The starting design was a 116-residue nanobody (VHH) directed against endoribonuclease YbeY from Acholeplasmataceae. All structures and binding effects reported here were predicted computationally rather than measured.

Target sequence: MRKIMKINLFLEVKEEFAFEDLIKKIAKLFKDKKSLSLIIVNDKQMRDINFQYRDLDKTTDVLSFPDTEEDYLGDIFISLDKVKLQAVEYEHSEMEEFARLLIHGILHLVGYDHIKDEDHEVMVKKEEELLKKLFG

Starting nanobody: EVKLVESGGGLVQPGGSLRLSCAASGSISNLKLMGWYRQTPGKQRDLVADILGRVYTTYGDSVKGRFTISRDNTKNTVYLQMNSLKPEDTAVYYCYGRYNRDDEYWGQGTQVTVSS

Predicted complex (target, then binder):
């Protein structure tokens, strides 16, 4: 029986990846102890995924694919290219940007949803709460 | 340790269908990329299809539209549905898996023969 959420990291990019300790800290923020797959990709790969499943021929920063299997939350894909670009655009660290995208993806997997405007506001509030716990 | 075991190969007529299965032993929901390569004698192994996680699939050009890869994590199994088979699909089909980008696991192979 797992004590914390298990985030199974897959690197599909060749560049250095510096967020492994951050992933462990983020996993501790969630009460859900199920597992998920976190796959780190580039913009080209993300474009392929987005086109295959969303019929959108464009890249994006994070995609979440919830799953209903026992003990499995689903897959999260994060574009490392977008982490770097958006850290510059939003004037914060790549570490903060990665954390924002991962927390966002996990919240979608655990059932936060944008069906109603109220659900979106709850999700955004939860994201900021978790970011404050993580950074301070 | 991960061990991959293929099944479902055999002899089939052109235009027929086969379904390959590959079961991972050792309680492995952690093999995140799984798939299939094929090889004819004297040639390199060619990608047939793979699946990363449950959703990110890639197909070799010669099989796109005819073959479908799918995965059932509760059974630790990946499947290859092969439709509209042609004689040029004749090969040994190897199950392939990766825990991370540096760890590779291969099955023993299963023969698929497409012949009249």
């Amino acid at each position: 029986m797992r004590k914390i959420m298990k985030i199974n990291l897959f690197l599909e990019v060749k560049e250095e990846f510096a967020f492994e300790d951050l992933i462990k800290k983020i996993a501790k923020l969630f009460k859900d102890k199920k597992s998920l797959s976190l796959i780190i990709v580039n913009d080209k790969q993300m474009r392929d995924i987005n086109f295959q499943y969303r019929d959108l021929d464009k890249t994006t920063d994070v995609l979440s694919f919830p799953d209903t299997e026992e003990d499995y939350l689903g897959d999260i894909f994060i574009s490392l290219d977008k982490v770097k670009l958006q850290a510059v655009e939003y004037e914060h660290s790549e570490m903060e940007e990665f954390a924002r995208l991962l927390i966002h993806g996990i919240l979608h997997l655990v059932g936060y949803d944008h069906i109603k405007d109220e659900d979106h506001e709850v999700m955004v509030k939860k994201e900021e709460e978790l970011l404050k716990k993580l950074f301070g | 340790e991960v061990k991959l075991v293929e099944s479902g190969g055999g002899l089939v007529q052109p235009g027929g269908s086969l379904r390959l299965s590959c079961a991972a032993s050792g309680s492995i929901s952690n093999l995140k990329l799984m798939g299939w390569y094929r090889q004819t004698p004297g040639k390199q192994r060619d990608l047939v299809a793979d699946i990363l996680g449950r959703v990110y699939t890639t197909y070799g050009d010669s099989v796109k539209g005819r073959f479908t890869i799918s995965r059932d994590n509760t059974k630790n199994t990946v499947y290859l549905q092969m439709n509209s088979l042609k004689p040029e699909d004749t090969a040994v089909y190897y199950c392939y898996g990766r825990y991370n980008r540096d760890d590779e696991y291969w099955g023993q192979g299963t023969q698929v023969t497409v012949s009249s």

Residues were numbered sequentially along each chain, not by an antibody scheme, and mutations always refer to the nanobody. CDR2 made the broadest contact: Leu52, Val55 and Tyr56 lay against a largely hydrophobic target surface that included Phe10, Ile39, Ile49, Tyr53, Phe65 and Phe77. Arg54 formed salt bridges with target Asp67 and Glu69, and Thr57 hydrogen-bonded to target Gln52. In CDR1, Lys32 rested on the target's strands, while in CDR3, Arg98 paired with target Glu12 and Arg101 reached the same loop. Each mutant was built on and compared with the reference, the best design up to that point.

The CDR3 mutation p.Arg101Leu lowered predicted affinity. Arginine had hydrogen-bonded to the backbone of target Val13, which a leucine side chain cannot do. That loss may have mattered, but the mutant could not be placed reliably on the target, so its contacts were unknown.

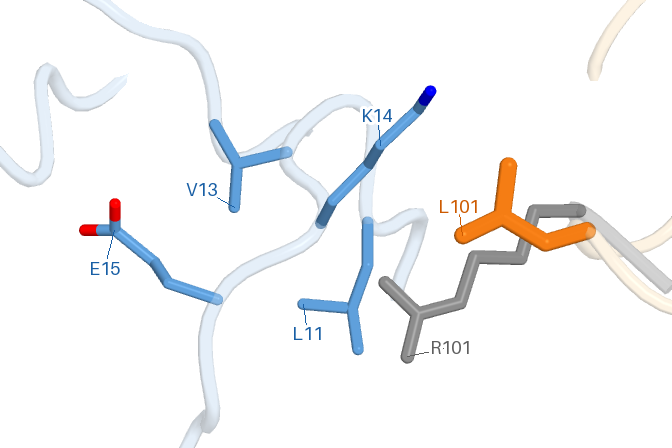
Mutation p.Arg101Leu, overlaid on the reference pose near target Val13 and Lys14, with the old side chain gray, the new one orange and target residues blue. Each close-up shows one of several predicted models, with close polar atoms joined by dashes; a bond that most other predictions lack is treated as absent in the text.

With p.Tyr56Phe in CDR2, the nanobody was predicted to bind more weakly. Tyrosine had packed against target Ile49 and Phe77, and the mutation removed only its hydroxyl group. No dependable pose emerged, leaving the cost of so small a change unexplained.

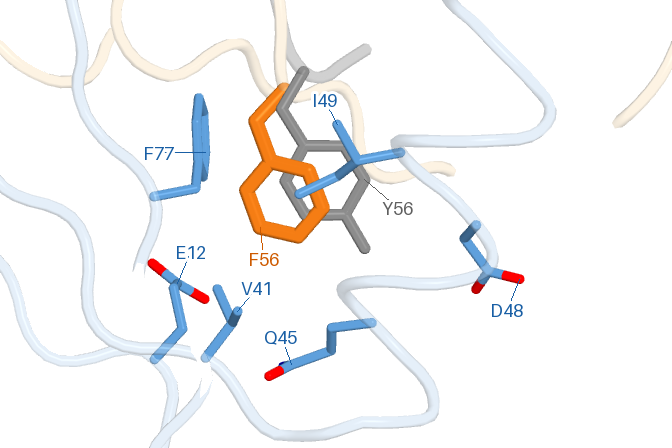
Mutation p.Tyr56Phe with target Asp48, Ile49 and Phe77.

Combining p.Gly53Tyr in CDR2 with p.Arg101Val also gave lower predicted affinity. Gly53 had only grazed target Asp75, so the first change added a large ring where there had been no side chain, while the second removed the group that bonded to target Val13. The binding mode was uncertain, and neither mutation could be singled out.

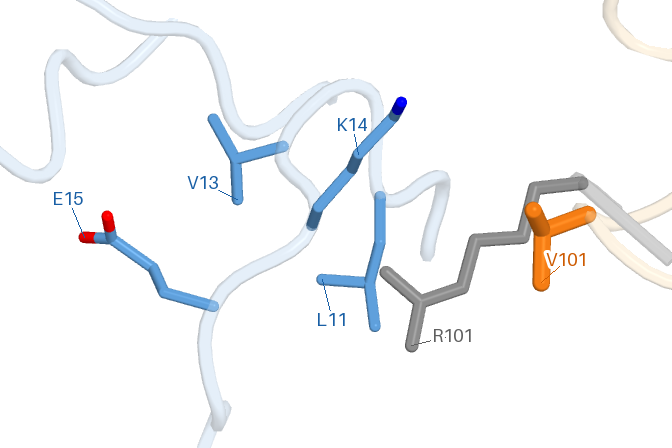
Mutation p.Arg101Val, overlaid on the reference pose beside target Leu11, Val13 and Lys14.

The mutant carrying p.Lys32Ala and p.Tyr56Phe was predicted to bind more tightly and became the reference. Lys32 had lain against target Asn8, Phe10 and Ser37, with a hydrogen bond to the serine, whereas alanine touched only Phe10. The ring at position 56 exchanged target Ile49 and Phe77 for the helix residues Asp48, Ile49 and Gln52. Because p.Tyr56Phe alone had been unfavorable, the gain appeared to depend on shortening residue 32, perhaps by letting the loops settle differently. Whether alanine would have helped without Phe56 was not tested.

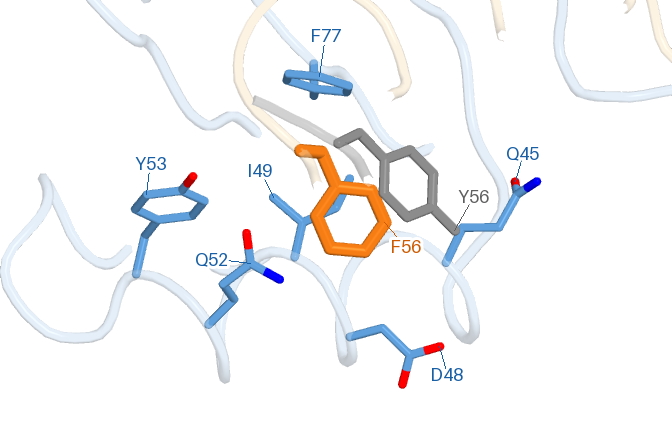
Mutation p.Tyr56Phe with target Asp48, Ile49, Gln52 and Phe77.

Predicted affinity rose again with p.Gly53Lys, which was carried forward. Where glycine had scarcely reached target Ile39 and Asp75, lysine packed against both. Its aliphatic stem plausibly suited the isoleucine and its positive charge the nearby aspartate, although no salt bridge was seen. Elsewhere, nanobody Asn100 gained a hydrogen bond to the backbone of target Leu11, while Leu52 lost contact with target Ile39 and Arg54 lost a backbone hydrogen bond to target Asp75.

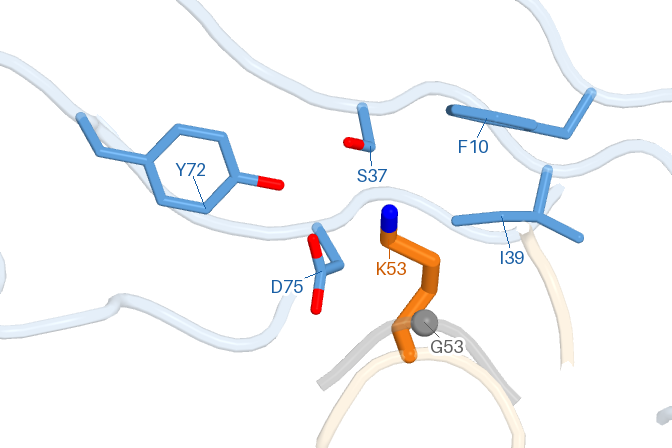
Mutation p.Gly53Lys with target Ser37, Ile39 and Asp75.

In CDR1, p.Leu31Asp made predicted affinity much lower. Leucine had only brushed target Phe10, so the loss of direct contact seemed too small to explain the drop. A charge may have been poorly tolerated near that ring, or leucine may have supported the loop's shape, but no reliable pose was available to distinguish these possibilities.

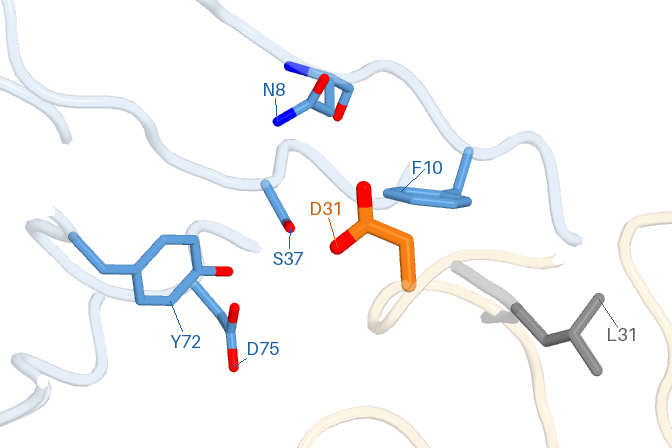
Mutation p.Leu31Asp, overlaid on the reference pose near target Asn8, Phe10 and Ser37.

The p.Arg101Ile mutant was predicted to bind far more tightly and replaced the reference. By this stage, Arg101 had been making a backbone-to-backbone hydrogen bond with target Leu11, bonding to the Val13 backbone and packing against Val13 and Lys14. Isoleucine kept the Leu11 bond, gave up the Val13 interactions and lay against Glu12 and Lys14; neighboring nanobody Asn100 also began to pack against Leu11. A beta-branched residue might have favored this backbone pairing while removing a positive charge near Lys14. However, leucine and valine had appeared in weaker mutants of the starting design, so the benefit may have required isoleucine's particular shape or the intervening mutations.

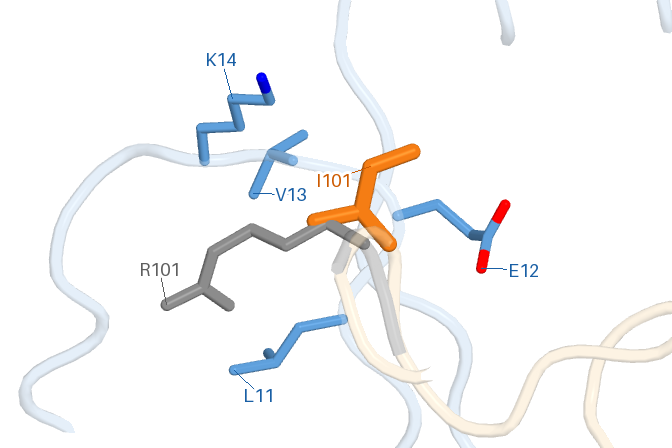
Mutation p.Arg101Ile with target Leu11, Glu12, Val13 and Lys14.

Together, p.Leu52Ile and p.Arg54Phe in CDR2 led to much weaker predicted binding. In this reference, Leu52 packed against target Glu12, Ile39 and Phe77, and Arg54 paired with target Asp67 and Glu69. Phenylalanine cannot form those salt bridges, a plausible source of the loss, but the altered branching at position 52 could also have contributed. The mutant's pose remained unresolved.

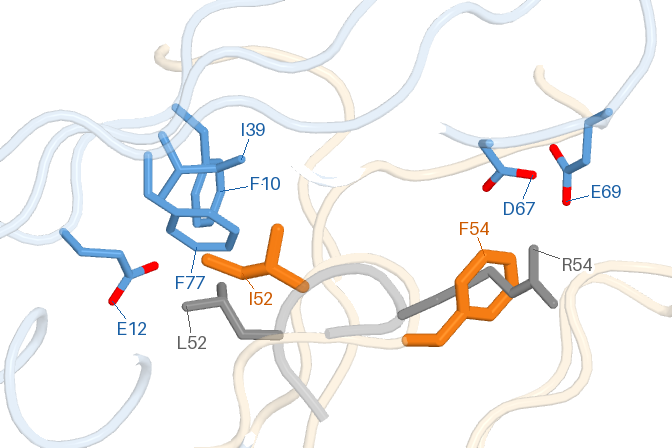
Mutations p.Leu52Ile and p.Arg54Phe with target Ile39, Asp67, Glu69 and Phe77.

Predicted affinity was far lower for p.Asn100Gly combined with p.Ile101Arg. Glycine lost asparagine's hydrogen bond and packing with target Leu11, retaining only marginal contact with Leu11 and Glu12. Arginine recovered its bond to the target Val13 backbone but no longer packed against Glu12. Since this reversed a strongly favorable mutation, arginine alone might have accounted for the decline, and the share due to glycine was unclear.

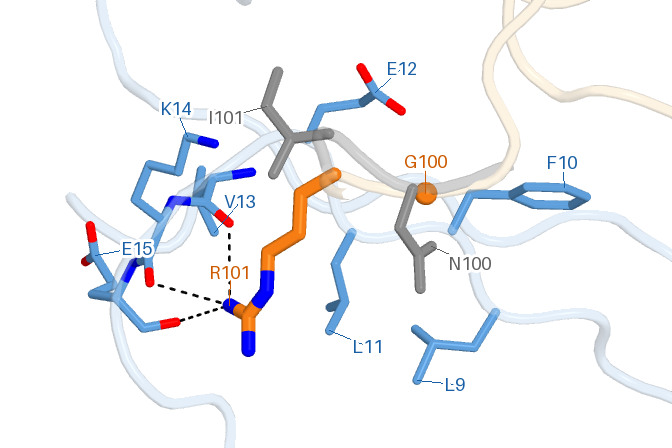
Mutations p.Asn100Gly and p.Ile101Arg beside the target segment from Leu9 to Glu15.

The single mutation p.Asn100Tyr sharply lowered predicted affinity. Tyrosine packed against target Phe10 and Leu11, but the hydrogen bond to the Leu11 backbone disappeared. This suggested that a compact amide able to satisfy a backbone polar group was worth more here than additional aromatic contact.

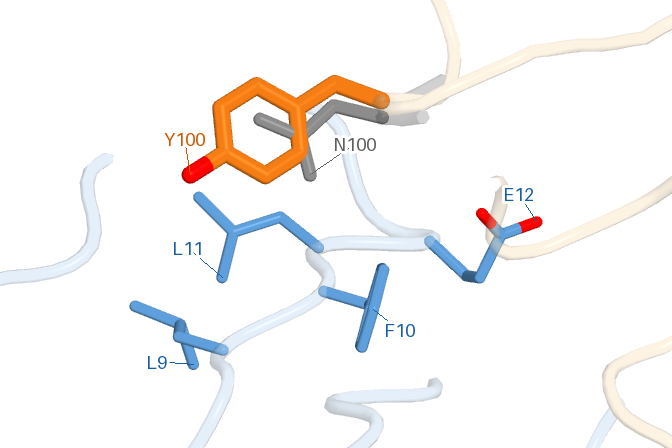
Mutation p.Asn100Tyr with target Phe10, Leu11 and Glu12.

A mutant with p.Phe56Trp and the CDR3 mutation p.Asp102Lys was predicted to bind much more weakly. Tryptophan kept contact with target Asp48 and Ile49 but reached Gln45 in place of Gln52. Asp102 had lightly touched target Lys14, whereas lysine made no persistent contact. Both the larger ring and the charge reversal near a target lysine were plausible causes, and this mutant did not separate them.

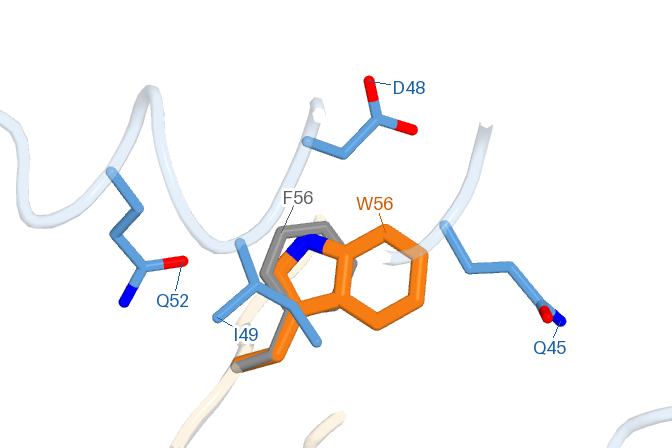
Mutation p.Phe56Trp with target Gln45, Asp48, Ile49 and Gln52.

Introducing p.Asn30Gly in CDR1 and p.Tyr99Gln in CDR3 left predicted affinity essentially unchanged, and the reference was retained. Asn30 had been only loosely in touch with target Asn8 and Phe10, and glycine still grazed Phe10. Glutamine packed against Phe10 as tyrosine had, suggesting that position 99 did not require a ring. New contacts from nanobody Ser29, Lys53 and Thr74 to target Asn8, Ser37 and Glu69, respectively, brought no net gain.

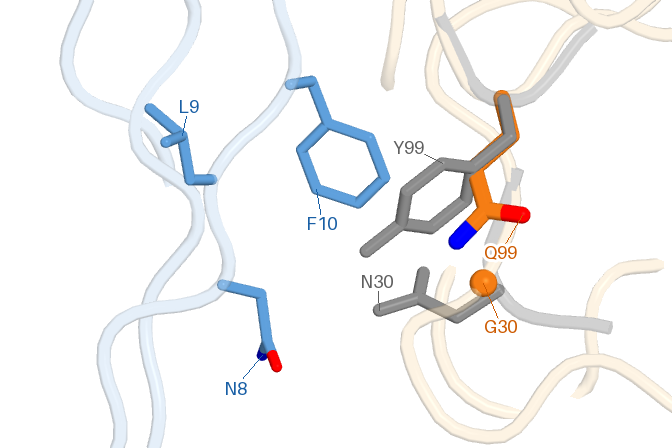
Mutations p.Asn30Gly and p.Tyr99Gln with target Asn8, Leu9 and Phe10.

Removing the side chain with p.Tyr99Gly resulted in lower predicted affinity. Glycine made only faint contact with target Phe10 and Glu12, and nanobody Asn100 stopped packing against target Leu11. A new backbone hydrogen bond from nanobody Thr74 to target Glu69 evidently did not compensate. Position 99 seemed to need enough side chain to cover Phe10, and glycine may also have loosened CDR3.

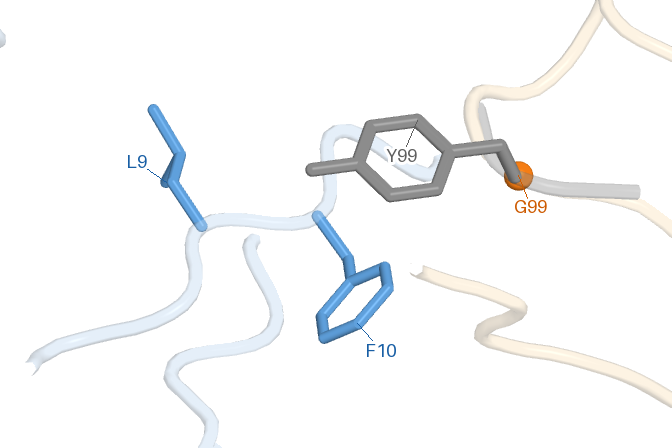
Mutation p.Tyr99Gly with target Leu9 and Phe10.

The CDR2 pair p.Lys53Ser and p.Phe56Arg was predicted to bind far more weakly. Serine kept contact with target Ile39 and hydrogen-bonded to Asp75, but lost the packing that lysine made in this reference against Ser37 and Asp75. Arginine touched only target Ile49 and formed no salt bridge with nearby Asp48. Reduced packing at either position could have been responsible.

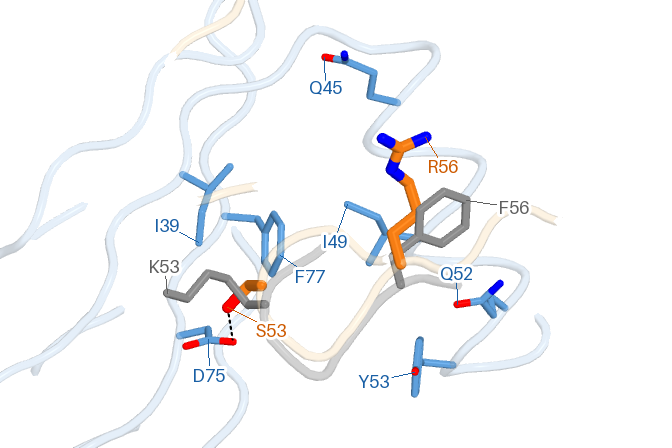
Mutations p.Lys53Ser and p.Phe56Arg with target Ile39, Ile49, Gln52 and Asp75.

For p.Tyr99Phe, predicted affinity was about the same, and the reference stayed in place. Phenylalanine lay against target Phe10 just as tyrosine had. The hydroxyl therefore appeared dispensable, consistent with a position that needed bulk more than a particular functional group.

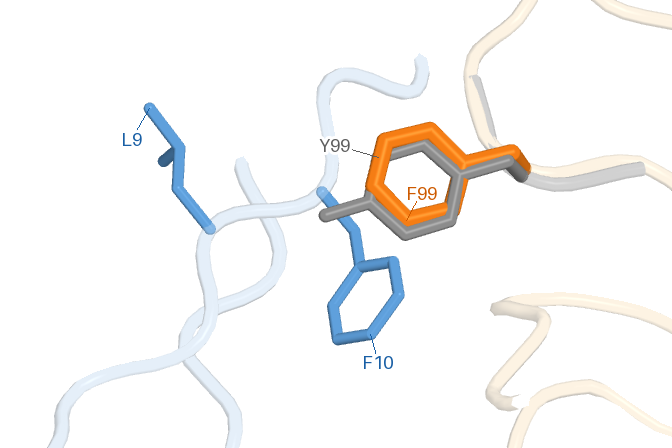
Mutation p.Tyr99Phe with target Leu9 and Phe10.

A large fall in predicted affinity followed p.Phe56Asn. The small polar side chain retained target Ile49 but lost Asp48 and Gln52, probably because it could not cover the helix face as the ring had. Nanobody Arg54 also lost its salt bridge to target Glu69, while Lys53 gained a hydrogen bond to target Ser37.

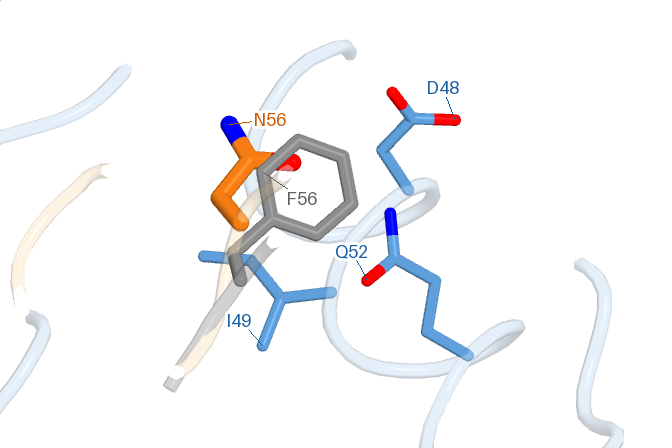
Mutation p.Phe56Asn with target Asp48, Ile49 and Gln52.

On its own, p.Phe56Trp gave much lower predicted affinity. The indole again packed against target Gln45, Asp48 and Ile49 instead of reaching Gln52, and the loss came despite a new backbone hydrogen bond from nanobody Val55 to Gln52. Tryptophan was thus sufficient for a large decline without p.Asp102Lys, suggesting that the site was sensitive to ring size and shape.

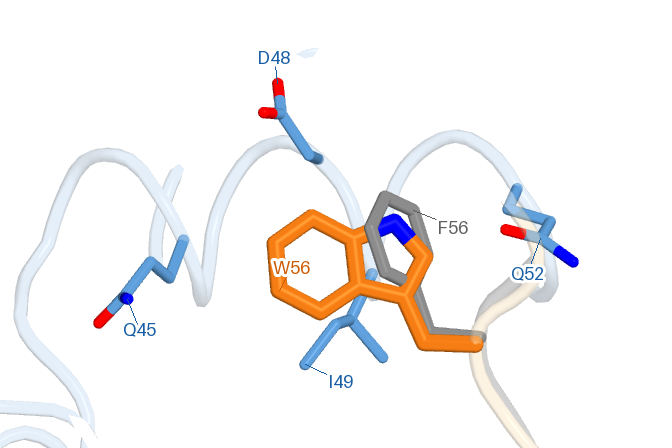
Mutation p.Phe56Trp with the target side chains Gln45, Asp48, Ile49 and Gln52.

The best design overall carried p.Lys32Ala, p.Gly53Lys, p.Tyr56Phe and p.Arg101Ile. It was predicted to bind far more tightly than the starting nanobody, although its interface was modelled with only moderate confidence.

Final nanobody: EVKLVESGGGLVQPGGSLRLSCAASGSISNLALMGWYRQTPGKQRDLVADILKRVFTTYGDSVKGRFTISRDNTKNTVYLQMNSLKPEDTAVYYCYGRYNIDDEYWGQGTQVTVSS

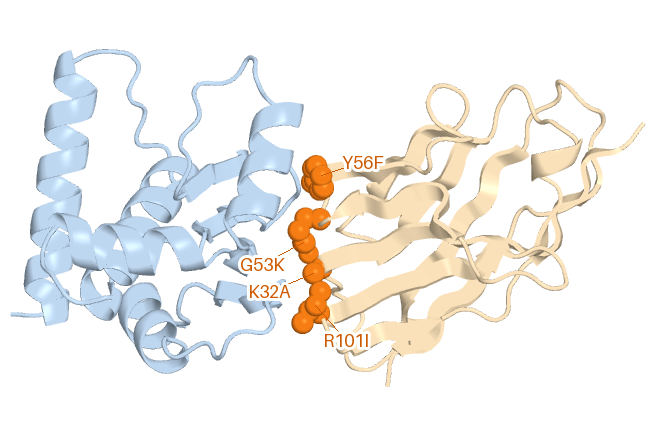
The final complex, with the target pale blue, the nanobody pale orange and the side chains that differ from the start shown as orange spheres.

Overall, the predictions favored an interface carried by CDR2 and CDR3. In CDR2, they favored lysine at 53 against target Ile39 and Asp75, and phenylalanine at 56 on the helix bearing Asp48, Ile49 and Gln52, accompanied by a small residue at 32 in CDR1. Hydrophobic Leu52 and Val55 covered the area around target Phe77, Arg54 met target Asp67 and Glu69, and Thr57 bonded to target Gln52, although these residues were not tested individually. In CDR3, Arg98 remained paired with target Glu12, and the predictions favored a substantial side chain at 99 over target Phe10, asparagine at 100 to bond with the Leu11 backbone, and isoleucine at 101 along the adjoining loop. They argued against aspartate at 31, tryptophan or asparagine at 56, glycine at 99, tyrosine at 100, a return to arginine at 101, and replacing Leu52 and Arg54 together with isoleucine and phenylalanine.